Biochemist: A lone arginine sits among the acidic and nonpolar side chains of this site on ZapA, a cell division protein from Alphaproteobacteria.

The target sequence is: MAQVEIKINGRDYRIACEDGQETHLSNLATYLDEKVNELVEEVGQIGDTSLMVMAGLLITDELSDSREELKEARDDAARESQSAVDDTEERVATQIDAVSERVERLSAMLADG

The starting minibinder is: MSPSEEEEVIRKAMYTYVILMGLRKELRKIRRLMERNKGTKNKGLKRRMDELEARILALIAEAKNKLDELNAL

Predicted starting complex, target first:
């Protein structure tokens, strides 16, 4: 077993890992630290627990985006016709509606506080 | 405001900020999809996207302000 020392928001953590995984874990930590630093610039030092939760949600959202983009790329490759152009307009309208509904729910949630 | 109510406001603002950042990214993808499809000149959809983006940005600012106000305590 090996250990790697990582730094997130100025705080050191010692993480156990399998031999040969040290660089991989350091790269993951660097990515996480970048997200936390971005959050600190936006919302300030609101506490490590809150920052880690928000960074985790942002990274999970990136993963969700990447999965959806991959799905869309496969679907687009399978649909190359004039009908696909019309479907694109319908997809845009549907996606706008979905985003708008989520924004309205978030607006209500924020106003409730 | 009680400490329990303050924590709930903070949690809602944090959640809202994260999701709104994601929705802003989704809207940018939608805009690129529409722009790539030049066969349509649907100005109504473009207007809806512009209005929605402005609303998202306003809510992001509101969430940041709530977090800033509560952290100043």
């Amino acid at each position: 077993m090996a250990q790697v020392e990582i730094k997130i928001n100025g705080r050191d953590y010692r993480i156990a890992c399998e031999d040969g995984q040290e660089t991989h874990l350091s790269n993951l930590a660097t990515y996480l630290d970048e997200k936390v630093n971005e959050l600190v610039e936006e919302v300030g030092q609101i506490g490590d627990t809150s920052l880690m939760v928000m960074a985790g949600l942002l990274i999970t959202d990136e993963l969700s985006d990447s999965r959806e983009e991959l799905k869309e790329a496969r679907d687009d490759a399978a649909r190359e016709s004039q009908s696909a152009v019309d479907d694109t307009e319908e997809r845009v309208a549907t996606q706008i509606d979905a985003v708008s509904e989520r924004v309205e729910r978030l607006s209500a949630m924020l106003a409730d506080g | 405001m009680s400490p329990s109510e303050e924590e709930e406001v903070i949690r809602k603002a944090m959640y809202t900020y994260v999701i709104l950042m994601g929705l802003r990214k989704e809207l940018r993808k939608i805009r690129r999809l529409m722009e790539r499809n030049k066969g349509t000149k649907n100005k109504g959809l473009k207007r809806r996207m512009d209005e929605l983006e402005a609303r998202i940005l306003a809510l992001i600012a509101e969430a940041k302000n709530k977090l800033d106000e509560l952290n100043a305590l």

Structural biologist: Every structure and every shift in binding here comes from computation, not experiment. Changed residues are always the binder's, and their contact partners are ZapA's.

Biochemist: What does Leu45→Tyr + Ala63→Ile do?

Structural biologist: On the binder's second helix, Leu45 meets Glu89, Val92, Ala93 and Ile96, while Ala63 meets Leu110. Predicted affinity is essentially unchanged. Both larger residues seem to fit, losing only Glu89 as a partner. The starting design remains the current lead.

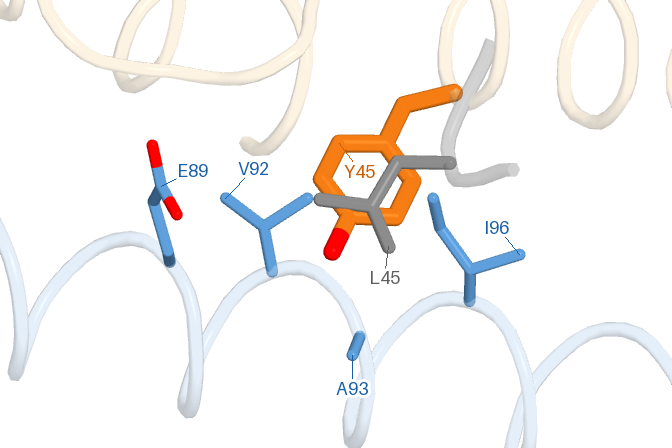
Leu45→Tyr beside ZapA's Glu89, Val92, Ala93 and Ile96, with the old side chain gray, the new orange and target residues blue. Dashes in these pictures mark polar contacts in a single prediction; the discussion ignores those that don't recur across predictions.

Biochemist: And Leu23→Val + Lys66→Glu?

Structural biologist: Leu23, on the first helix, touches Val99 and Arg102; Lys66 hydrogen-bonds to the backbone of Leu110 and Gly113. Predicted affinity is lower, and the binder cannot be placed reliably. Shortened reach or lost hydrogen bonds could be responsible.

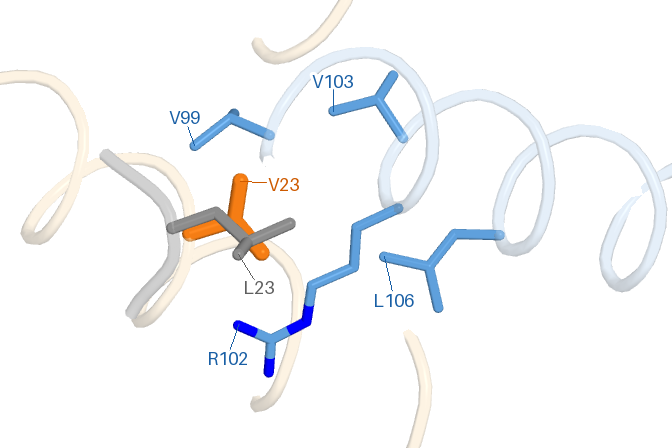
Leu23→Val near ZapA's Val99 and Arg102.

Biochemist: What about Leu45→Ala?

Structural biologist: This trims the leucine lying against Val92, Ile96 and their neighbors. The variant performs comparably in silico. Alanine only grazes those two, so bulk here appears dispensable.

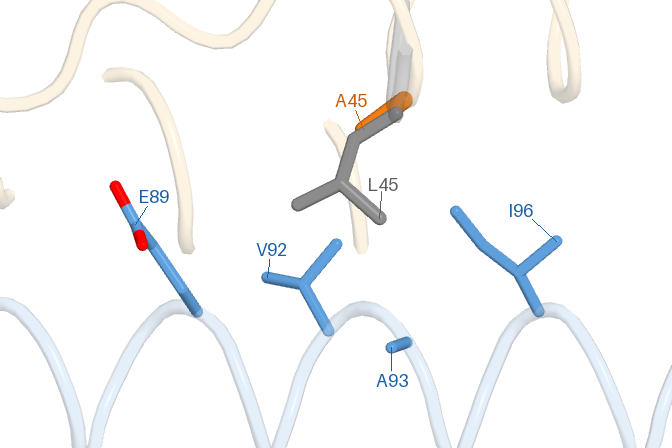
Leu45→Ala near ZapA's Val92 and Ile96.

Biochemist: And Leu45→Lys + Asn71→Ser?

Structural biologist: Leu45 covers that same patch; Asn71 touches Ile46 and hydrogen-bonds to Val43's backbone. This is expected to be a weaker binder, with no dependable pose. Charge may suit the largely nonpolar patch poorly, or serine may fall short of the backbone.

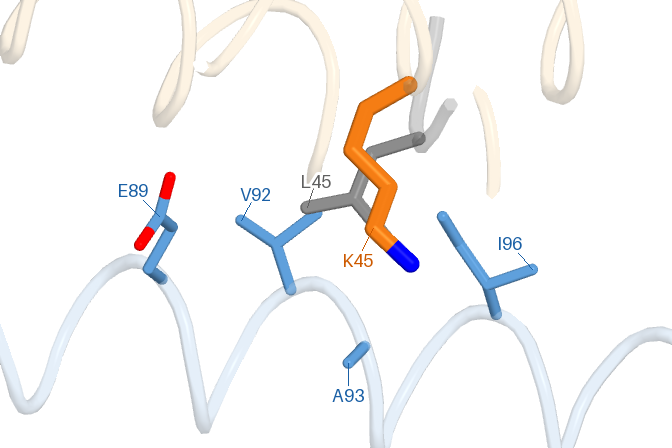
Leu45→Lys, overlaid on the earlier pose, near ZapA's Val92 and Ile96.

Biochemist: How does Glu62→Gln fare?

Structural biologist: Glu62 rests against Leu110. Predicted affinity holds about steady. Glutamine keeps the contact, suggesting that it needs no charge.

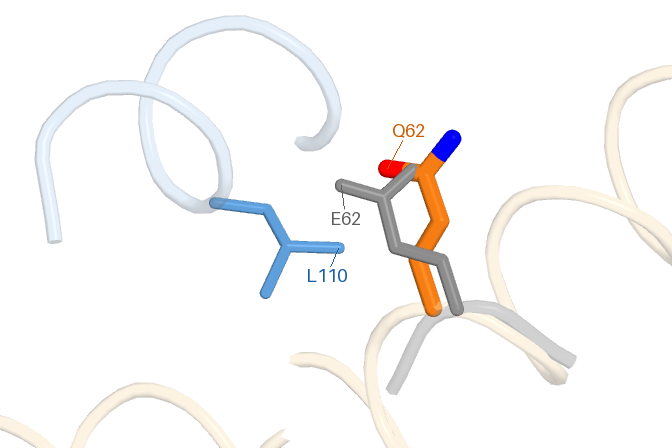
Glu62→Gln beside ZapA's Leu110.

Biochemist: What about Ala13→Val + Lys25→Arg?

Structural biologist: Both sit on the first helix, Ala13 brushing Leu110 and Lys25 scarcely reaching ZapA's Asp61, Glu62 and Asp65. The variant outperforms in silico and becomes the current lead. Val13 settles against Val43, Arg25 forms a salt bridge with Asp61, and the binder's Arg28 gains bridges to Asp61 and Asp65. Packing, charge pairing or both may contribute.

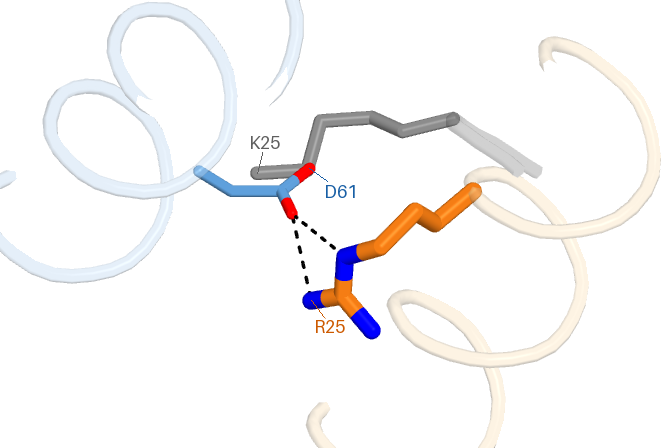
Lys25→Arg beside ZapA's Asp61, with the old binder overlaid on the new pose.

Biochemist: From there, Leu23→Lys + Arg28→Phe?

Structural biologist: Leu23 now touches Arg102 and Val103, and Arg28 holds those aspartates. Predicted affinity is lower. Lys23 pairs with Asp65 but lies near the positive Arg102, while Phe28 finds no lasting partner. Repulsion and lost salt bridges are both plausible costs.

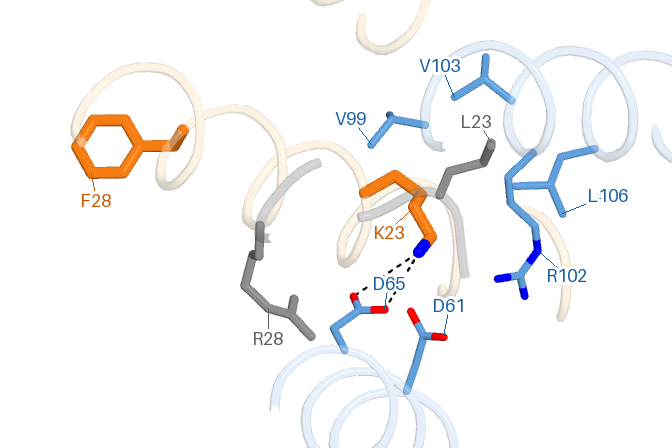
Leu23→Lys + Arg28→Phe near ZapA's Asp61, Asp65 and Arg102.

Biochemist: And Val18→Ile?

Structural biologist: Val18 just skims Leu57. Expected binding is much the same. Isoleucine makes fuller contact there, apparently to little effect, and is not kept.

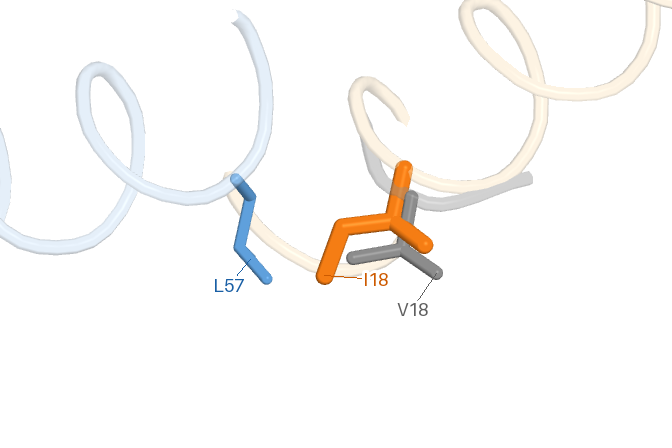
Val18→Ile beside ZapA's Leu57.

Biochemist: What happens with Lys64→Leu?

Structural biologist: Lys64, on the second helix, lies against Glu41 and Glu42. The variant underperforms in silico, and its placement is uncertain. Those acidic neighbors probably suit a positive side chain better than a greasy one.

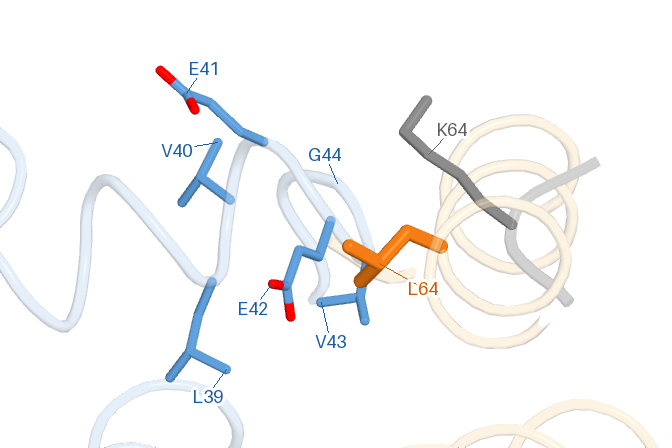
Lys64→Leu, overlaid on the earlier pose, near ZapA's Glu41 and Glu42.

Biochemist: And Arg28→Asn by itself?

Structural biologist: Arg28 bridges to Asp61 and Asp65. A weaker binder is expected. Asparagine hardly reaches Asp65, which points to a need for arginine's length, charge or both.

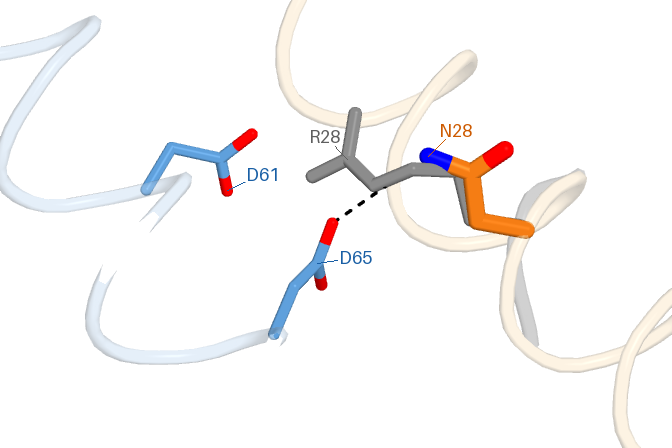
Arg28→Asn beside ZapA's Asp61 and Asp65.

Biochemist: How about Met21→Tyr + Arg36→Glu?

Structural biologist: Along the first helix, Met21 nestles against Leu57, Leu58 and Asp61; Arg36 touches Glu72 and pairs with Asp76. Predicted affinity is far lower, and no trustworthy pose emerges. The rigid ring may crowd the leucines, or glutamate may repel the acids.

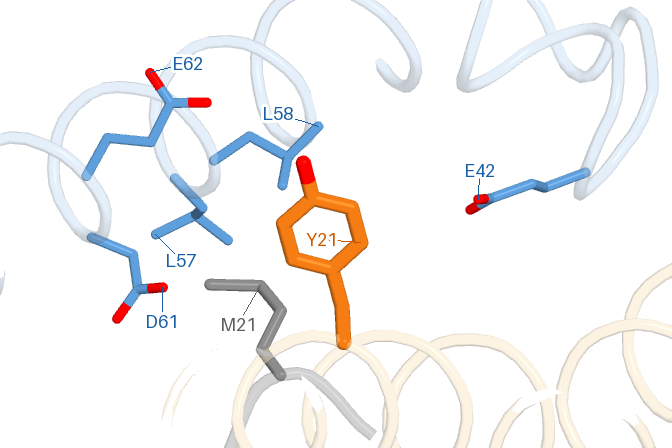
Met21→Tyr, overlaid on the earlier pose, near ZapA's Leu57, Leu58 and Asp61.

Biochemist: And Leu23→Met + Arg32→Ala?

Structural biologist: Leu23 contacts Arg102 and Val103; Arg32 bridges to Asp65 and Glu72 and leans on Glu69. This underperforms badly in silico, leaving the geometry unresolved. Alanine cannot make those bridges, a likely cost, though methionine may share the blame.

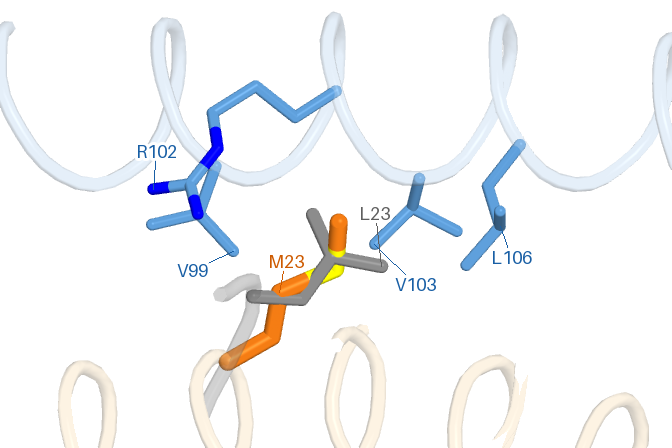
Leu23→Met near ZapA's Arg102 and Val103.

Biochemist: What does Tyr17→Trp + Lys66→Gln do?

Structural biologist: Tyr17 sits among Leu39, Val43, Met54 and Leu58, and Lys66 bonds to Leu110's backbone. Predicted affinity is higher, making this the current lead. Trp17 keeps those partners and adds a hydrogen bond to Glu42, while Gln66 only brushes Leu110. The larger ring plausibly suits this nonpolar cluster, but neither change is tested alone.

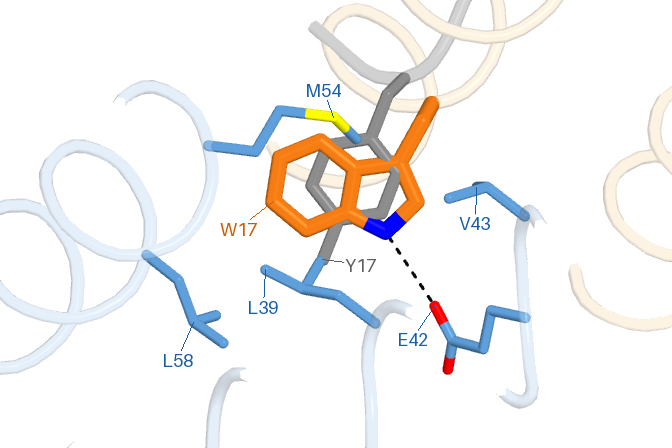
Tyr17→Trp among ZapA's Leu39, Glu42, Val43, Met54 and Leu58.

Biochemist: And Val13→Thr + Arg32→Leu?

Structural biologist: Val13 touches Val43, and Arg32 still pairs with Asp65 and Glu72. This is expected to be a much weaker binder, with no credible pose. Another steep drop on removing Arg32 implicates its charge, although polar threonine beside Val43 could also hurt.

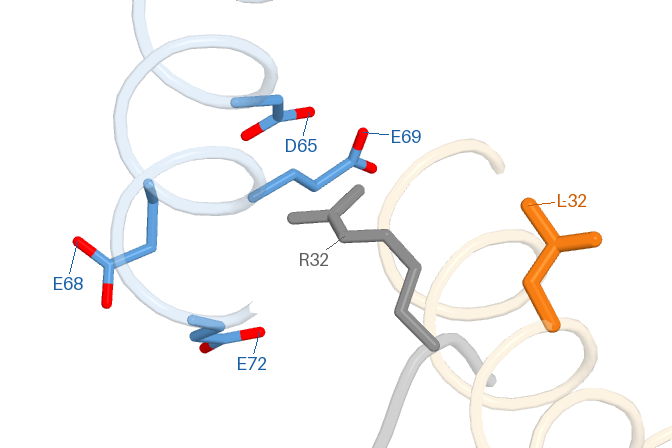
Arg32→Leu near ZapA's Asp65, Glu68, Glu69 and Glu72.

Biochemist: What about Glu26→Gln?

Structural biologist: Glu26, salt-bridged to Arg102 at the start, now only grazes it and Val99. Predicted affinity is far higher, and the variant becomes the current lead. Gln26 lies against Arg102 and Val103. Elsewhere, the binder's Tyr15 gains a hydrogen bond to Met109's backbone, and its Leu23 leaves Arg102 and Val103. A neutral amide may let the helix settle differently, though the contacts don't fully explain so large a gain.

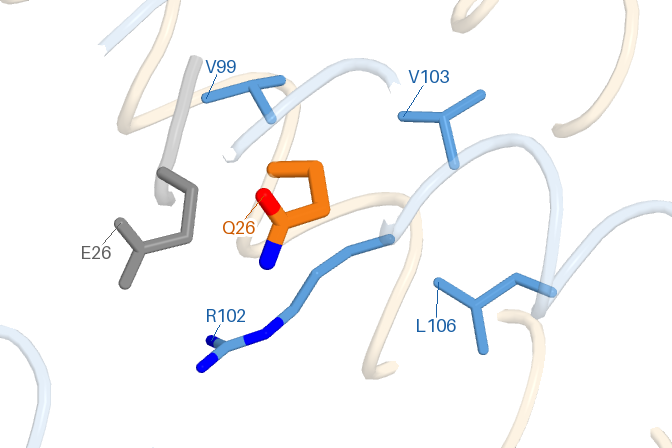
Glu26→Gln near ZapA's Arg102 and Val103, with the old binder overlaid on the new pose.

Biochemist: And Arg36→Lys + Ala63→Leu?

Structural biologist: Arg36 bridges to Glu72 and Asp76 and hydrogen-bonds to Gln95; Ala63 touches Leu110. The variant underperforms in silico. Lys36 keeps the bridges but loses Gln95, and Leu63 contacts Leu110 while the binder's Glu62 and Gln66 lose it. Either loss could matter, although isoleucine at position 63 is tolerated in an earlier pairing.

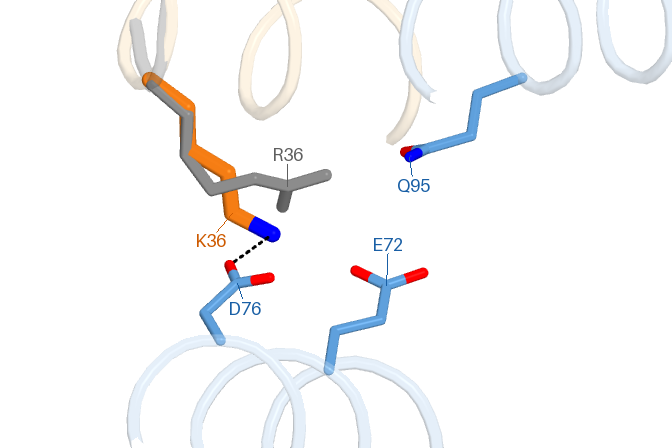
Arg36→Lys near ZapA's Glu72, Asp76 and Gln95.

Biochemist: Which design comes out best overall?

Structural biologist: The one carrying Ala13→Val + Tyr17→Trp + Lys25→Arg + Glu26→Gln + Lys66→Gln. Its predicted affinity is far higher than the starting design's, and its interface is modelled with confidence.

Its sequence is: MSPSEEEEVIRKVMYTWVILMGLRRQLRKIRRLMERNKGTKNKGLKRRMDELEARILALIAEAKNQLDELNAL

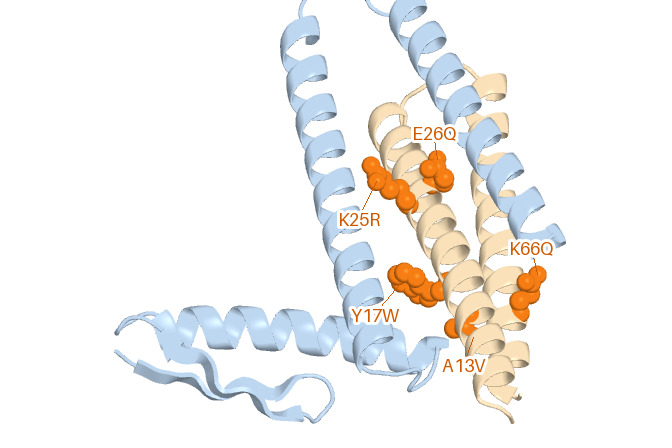
The final complex, with ZapA pale blue, the binder pale orange and side chains that differ from the start as orange spheres.

Biochemist: So what does ZapA want from a binder?

Structural biologist: The predictions favor arginines at binder positions 25, 28, 32 and 36, facing ZapA's acidic stripe from Asp61 to Asp76, though only Arg28 is tested alone. They also favor nonpolar packing by Val13, Trp17 and Met21 against the target's Val43, Met54 and nearby leucines. The clearest single gain comes from glutamine in place of glutamate at position 26, even beside ZapA's Arg102.

Binder position 45 accepts small or large uncharged residues, and positions 18 and 62 tolerate conservative changes. The predictions argue against stripping charge from the arginine row or from the binder's Lys64. Less certainly, since these changes come in pairs, they discourage replacing the binder's Leu23, or putting tyrosine at position 21 or lysine at position 45.